# Side-chain swaps in a minibinder against a Bacillus subtilis OsmC family protein

This site on the *Bacillus subtilis* OsmC family protein poses a problem of mixed chemistry: its largely helical surface sets nonpolar side chains among hydroxyl groups and arginines, and a 72-residue minibinder must accommodate them all. Every structure and binding effect described here is computed, and none is measured.

Target sequence: MADSKVILKAEWEGGVKGKGTIKSDFINIPIAIGKENGGIGIGARPKHILASSVQACYVATLASMMEIRGLPVESFTVDTEVRVSDDEFLIVHHPHIFLLTEASQAQVQSVQRLFKAAERGCTVGNMVKKAGIKIEVEGEVSII

Starting binder: DSPRIRMLLSMLRRKFAVIARLQDRLVGLQNEFARTGSMRVQRQIDETEAQIDALLREVEPLFVQLNDAMGV

Computed backbone of the complex, before any changes:
Amino acid sequence: MADSKVILKAEWEGGVKGKGTIKSDFINIPIAIGKENGGIGIGARPKHILASSVQACYVATLASMMEIRGLPVESFTVDTEVRVSDDEFLIVHHPHIFLLTEASQAQVQSVQRLFKAAERGCTVGNMVKKAGIKIEVEGEVSII
Amino acid sequence: DSPRIRMLLSMLRRKFAVIARLQDRLVGLQNEFARTGSMRVQRQIDETEAQIDALLREVEPLFVQLNDAMGV
Repeated sequence: MADSKVILKAEWEGGVKGKGTIKSDFINIPIAIGKENGGIGIGARPKHILASSVQACYVATLASMMEIRGLPVESFTVDTEVRVSDDEFLIVHHPHIFLLTEASQAQVQSVQRLFKAAERGCTVGNMVKKAGIKIEVEGEVSII
Repeated sequence: DSPRIRMLLSMLRRKFAVIARLQDRLVGLQNEFARTGSMRVQRQIDETEAQIDALLREVEPLFVQLNDAMGV
């Protein structure tokens, strides 16, 4: 049975300069109001949490595509940049895939094509684009 | 796993198998172009890339459907 229900509990201590948490069985996020808004700035902001959910979806989608394609992936990382301004909310994923030594040139090229395919196949990413958030991908492949 | 999830995975596996064969062909064509400079081979490269990209465009919404079926 898939677990489709999650209860999130937020706790907060103090006022604007306070701090808090958001917790569940699989989540433990410290939260705070940013210094630009009078807070202590030591904690996650809402838009950064939103971007992290997009990142989690991208990671899962990319991992699944590479597995179904049968690629010889040892490991990978995704560094995600988040840029927010008055007229732009931009998320940039930097996936870096580490392929096993036996990877063929065709398999390397397949990974490179999957960087953008995973972004377009990402459900959470597609949801936030409807709200005007932009998502870009700049990937890299190494052979170990 | 529901019958819908199994069907989506089957469809994805078949499409990725075709993509894998096309990607092998693409590398072969790129190597031939490097040896010959043939514009006919360059056109075959372009066609093969378009076929791979078209299949990936079919894969992408299937992953959206798979995620929806899995409750993501």

Each candidate carries swaps in the binder and is compared with the working design, the best so far.

## Candidate 1

Proline in place of Leu12, isoleucine in place of Asp24, valine in place of Ile52 and aspartate in place of Arg57 are together predicted to weaken binding. Position 12 largely loses its hold on target Ile68, although binder Leu9 moves in and Val52 reaches target Arg113. Proline may disturb the first helix, but its effect is not isolated.

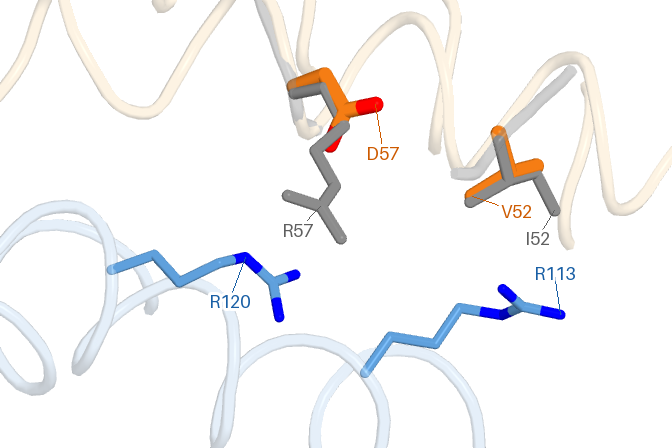
Swaps at 52 and 57 with target Arg113 and Arg120; in close-ups, old side chains are gray, new ones orange and target residues blue. Throughout, dashed lines are the polar contacts of just the one model drawn; the text goes by what most predictions agree on, which may be fewer bonds.

## Candidate 2

Arginine in place of Glu60 is predicted to weaken binding greatly. The glutamate, on the second helix, lies against target Ala117 and forms a salt bridge with target Arg120. Arginine retains only contact with Arg120, and binder Val64 leaves target Gly121. Turning a charge pair into a repulsion probably explains the loss.

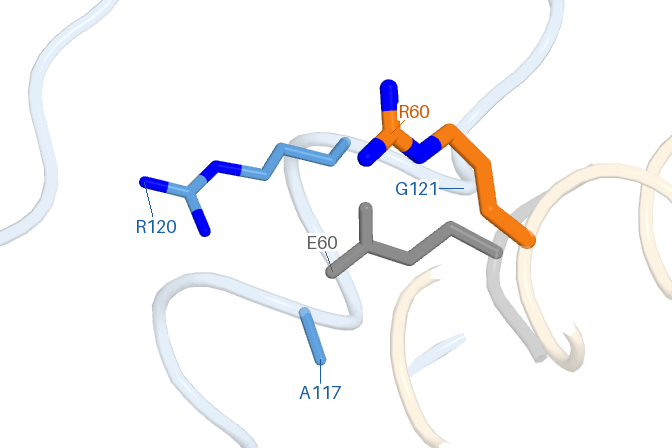
Arginine in place of Glu60, with target Ala117, Arg120 and Gly121.

## Candidate 3

With tryptophan in place of Arg13, aspartate in place of Leu26, threonine in place of Glu49 and phenylalanine in place of Glu60, predicted binding weakens sharply. No reliable bound arrangement emerges. The swaps remove acids that pair with target Arg113 and Arg120, a plausible but unseparated cause.

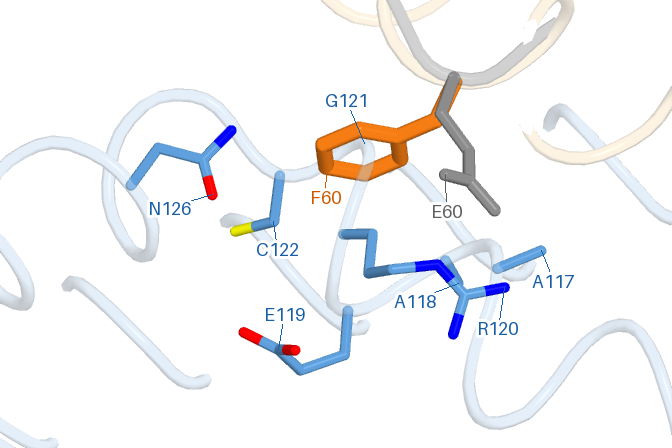
Phenylalanine in place of Glu60, overlaid on the earlier pose, with target Ala117 through Cys122 and Asn126.

## Candidate 4

Tyrosine in place of Glu60 is predicted to weaken binding. It still touches target Arg120 but gives up the salt bridge and the contact with target Ala117. A new hydrogen bond from binder Asn67 to the backbone of target Gly121 does not compensate. A neutral residue costs less here than a positive one, suggesting that charge matters.

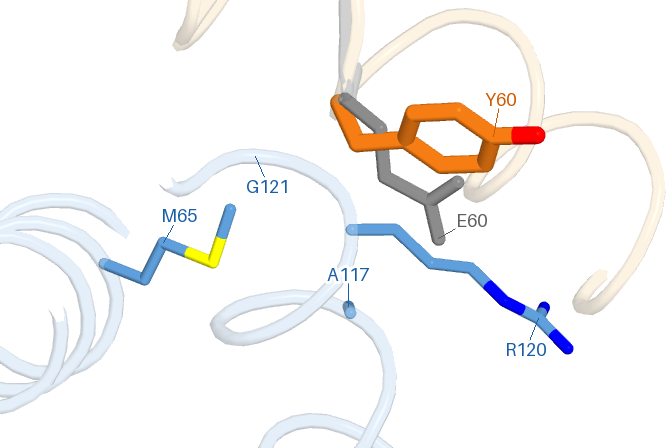
Tyrosine in place of Glu60, with target Met65, Ala117, Arg120 and Gly121.

## Candidate 5

Phenylalanine in place of Ala20, glutamine in place of Leu26, leucine in place of Val27 and asparagine in place of Arg57 are predicted to weaken binding severely. The binder cannot be placed with confidence. Ala20 originally meets target Arg69, and Val27 meets target Gln105 and Ala106, so larger side chains may crowd these spots.

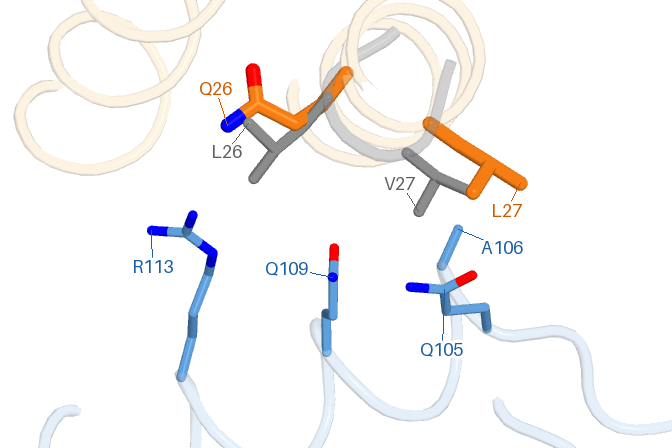
Swaps at 26 and 27, with target Gln105, Ala106, Gln109 and Arg113.

## Candidate 6

For glutamine in place of Leu9, arginine in place of Gln23, phenylalanine in place of Glu60 and glutamine in place of Asn67, the prediction is much weaker binding. The docking position becomes uncertain. Gln23 and Asn67 originally hydrogen-bond to target Gln109 and Thr123, respectively. Losing Glu60 and adding positive charge near the target's arginines could both contribute.

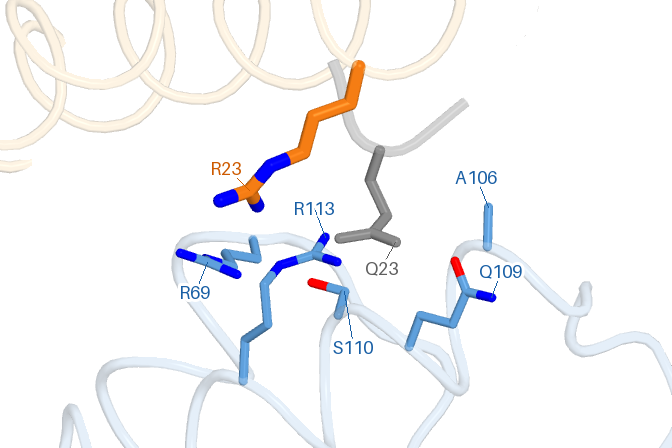
Arginine in place of Gln23, with target Arg69, Gln109 and Arg113.

## Candidate 7

Methionine in place of Leu12, threonine in place of Gln23, and glutamine in place of both Asn31 and Ile52 are predicted to weaken binding substantially. Met12 still covers target Ile68, and Gln52 gains contact with target Arg113. The shorter Thr23, however, keeps only target Ala106, losing Ser110 and the hydrogen bond to Gln109. That loss is a likely contributor.

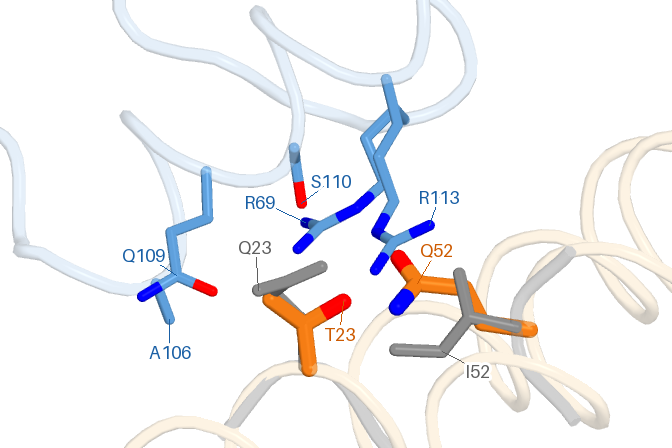
Swaps at 23 and 52, with target Ala106, Gln109, Ser110 and Arg113.

## Candidate 8

Glutamine in place of Phe63 is predicted to strengthen binding. On the second helix, the phenyl ring rests against target Ser64, Met65 and Ile68. Glutamine keeps Met65, adds Thr61 and hydrogen-bonds to Ser64, while binder Leu9 settles against target Ile68. An amide probably suits this hydroxyl-bearing patch better than a ring that cannot form such a bond. The swap enters the working design.

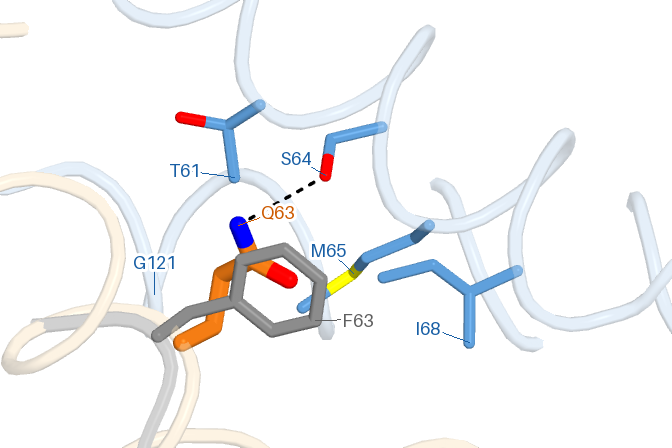
Glutamine in place of Phe63, with target Thr61, Ser64, Met65 and Ile68.

## Candidate 9

Glutamate in place of Asp68 leaves predicted binding essentially unchanged. Both acids only graze target Met1 and Thr123, so the extra length adds no firm contact. Asp68 stays.

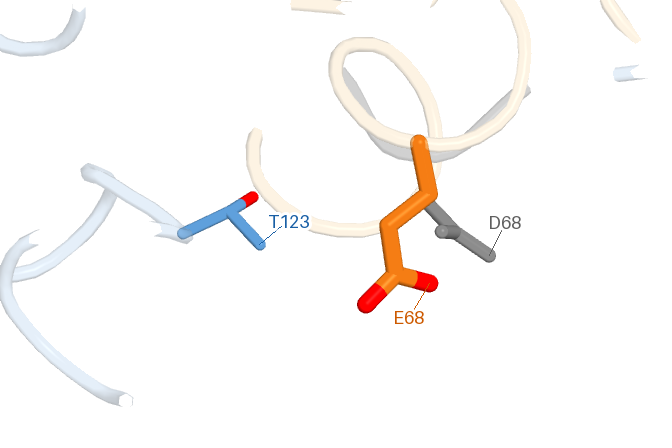
Glutamate in place of Asp68, with target Thr123.

## Candidate 10

Arginine in place of Val64 makes little difference to predicted binding. It preserves contact with target Gly121, hydrogen-bonds to the backbone of target Arg120, and bonds through its own backbone to target Thr123. The cost of withdrawing a charged group from water may offset these gains. Val64 is retained.

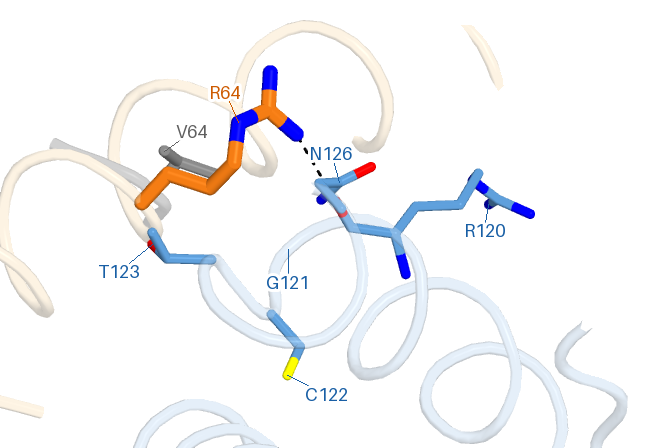
Arginine in place of Val64, with target Arg120 through Thr123 and Asn126.

## Candidate 11

Glutamate in place of Gln23 is predicted to strengthen binding. This first-helix position trades contact with target Ala106 and a hydrogen bond to Gln109 for salt bridges with target Arg69 and Arg113 and a hydrogen bond to Ser110. Binder Glu49 and Asp53 lose their own bridges to Arg113. One carboxylate between two arginines appears to be worth more, and Glu23 is carried forward.

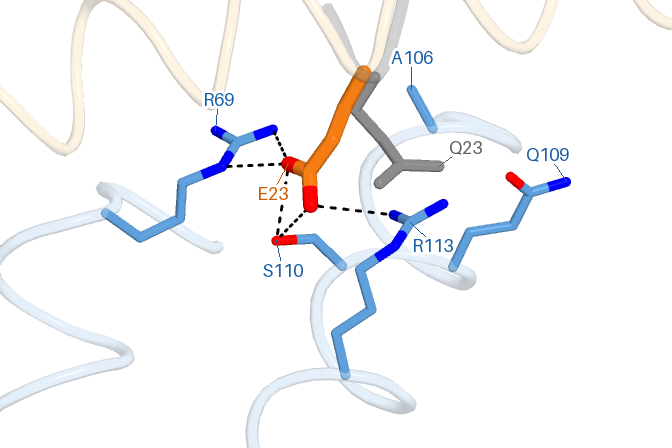
Glutamate in place of Gln23, with target Arg69, Ser110 and Arg113.

## Candidate 12

With isoleucine in place of Leu12, predicted binding holds about level. Either isomer supplies a nonpolar surface for target Ile68. The working design is unaltered.

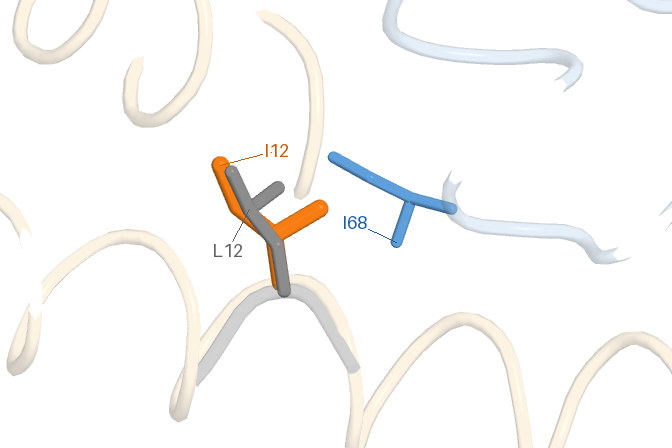
Isoleucine in place of Leu12, with target Ile68.

## Candidate 13

Lysine in place of Leu9 has no clear predicted effect on binding. A marginal contact with target Ile68 disappears, and binder Arg57 comes up against the like-charged target Arg120. Position 9 seems peripheral, and this candidate is set aside.

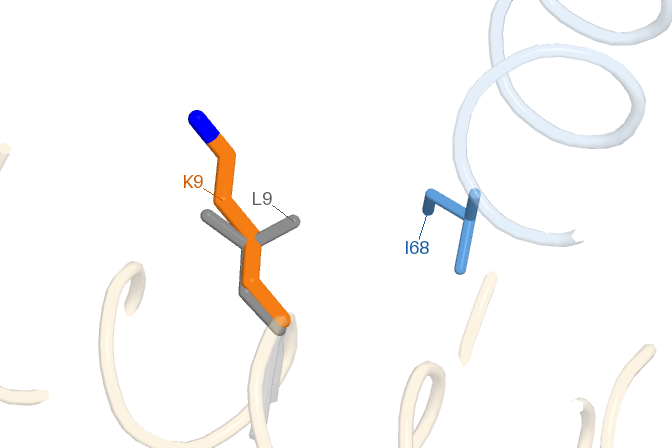
Lysine in place of Leu9, with target Ile68.

## Candidate 14

Phenylalanine in place of Arg13, methionine in place of Phe16, aspartate in place of Glu23 and glutamate in place of Leu56 are predicted to weaken binding greatly. Met16 loses target Met65 and Leu114, and the shorter Asp23 keeps its bridge to target Arg113 but loses Arg69 and Ser110. Glu56 pairs with both arginines and Phe13 reaches target Ile68, yet these gains apparently fall short. No single swap can be blamed.

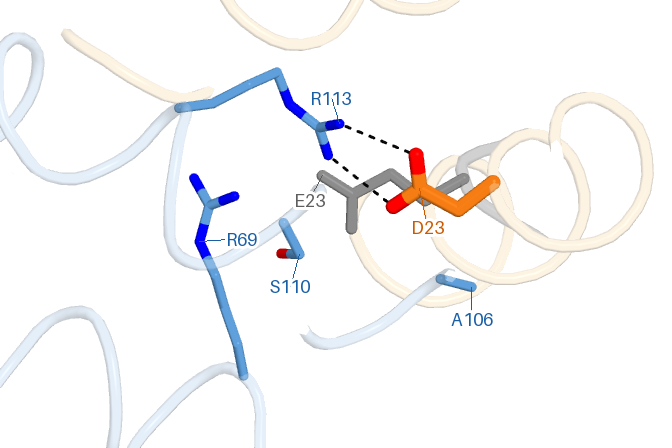
Aspartate in place of Glu23, with target Arg69, Ser110 and Arg113.

## Candidate 15

Glutamate in place of Asp68, now alongside Glu23, again leaves predicted binding about the same. Either side chain merely brushes target Thr123, and aspartate remains.

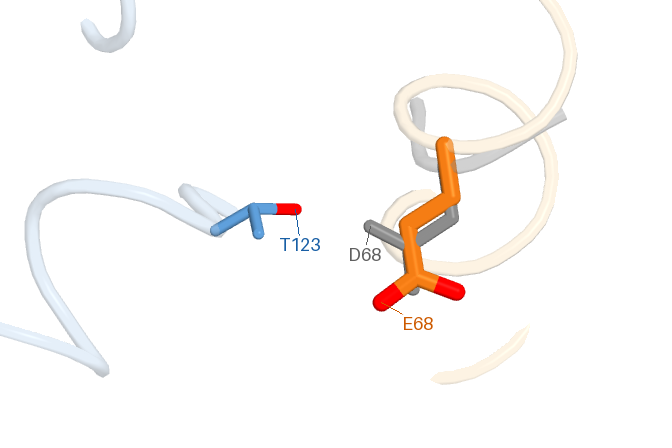
Glutamate in place of Asp68, with target Thr123.

## Candidate 16

Asparagine in place of Glu23 is predicted to weaken binding. It hydrogen-bonds to target Arg69 and Ser110 but cannot form salt bridges. Binder Glu49 and Asp53 pair with target Arg113 again without making up the deficit. Like the glutamine comparison, this points to the value of negative charge at 23.

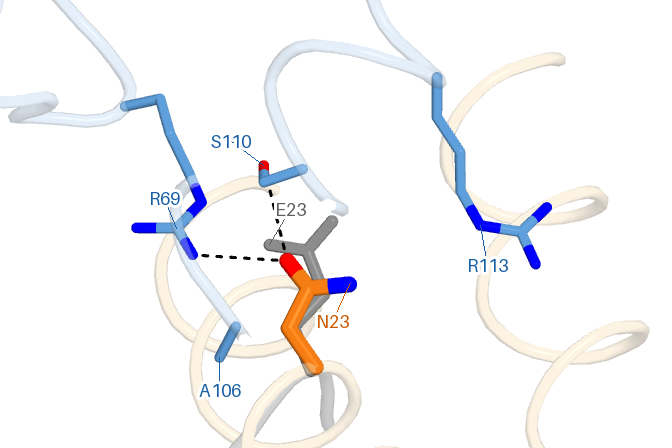
Asparagine in place of Glu23, with target Arg69, Ser110 and Arg113.

## Candidate 17

Lysine in place of Leu9, isoleucine in place of both Leu12 and Leu26, and valine in place of Pro61 are together predicted to strengthen binding. Ile12 maintains contact with target Ile68, Lys9 and Ile26 stay marginal, and Val61 has no lasting target partner. Elsewhere, binder Val72 gains target Cys57, binder Ala20 leaves target Arg69, and binder Arg57 nears target Arg120.

These contacts do not readily explain the gain. The swaps at 9 and 12 are each neutral alone, and removing proline may steady the second helix, but that is not tested separately. All four are kept.

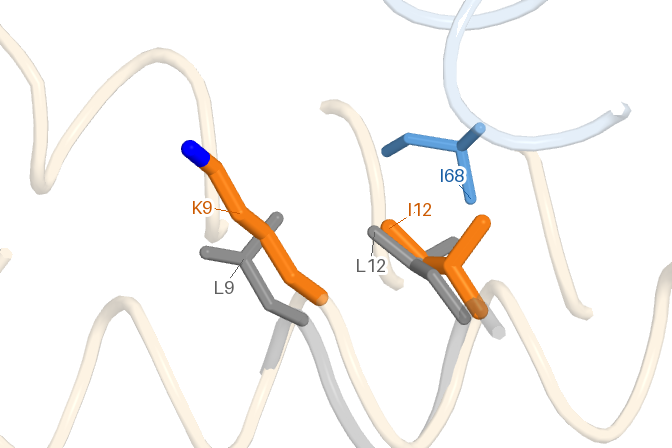
Swaps at 9 and 12, with target Ile68.

## The resulting design

Candidate 17 is the best overall, with a confidently modelled interface and much stronger predicted binding than the start. It carries Lys9, Ile12, Glu23, Ile26, Val61 and Gln63.

Final binder: DSPRIRMLKSMIRRKFAVIARLEDRIVGLQNEFARTGSMRVQRQIDETEAQIDALLREVEVLQVQLNDAMGV

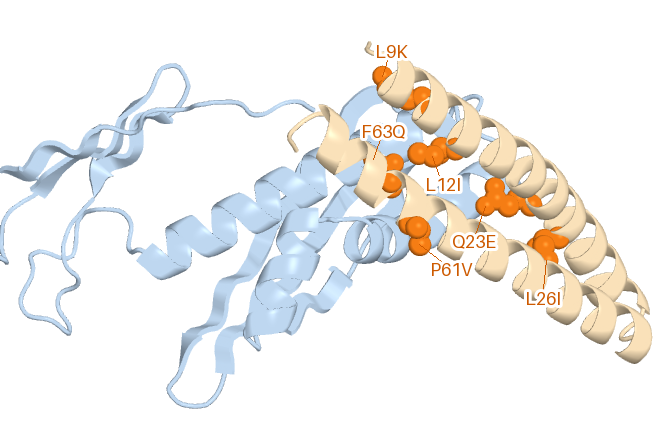
The final complex, with the target pale blue, the binder pale orange and side chains that differ from the start as orange spheres.

## What the target wants

The predictions favor two well-placed glutamates on the binder: Glu23 between target Arg69 and Arg113, and Glu60 against target Arg120. They also favor glutamine over phenylalanine at 63, beside target Thr61 and Ser64.

Nonpolar contacts complete the modelled interface. Leucine or isoleucine at 12 covers target Ile68, while binder Phe16, never swapped alone, spans target Met65, Ile68, Arg69 and Leu114. Binder positions 9, 64 and 68 tolerate the swaps tried singly.

The predictions argue against neutral amides at 23 and against arginine or tyrosine at 60. Combined swaps, less conclusively, caution against proline at 12, a shorter acid at 23, and added bulk at 20 and 27.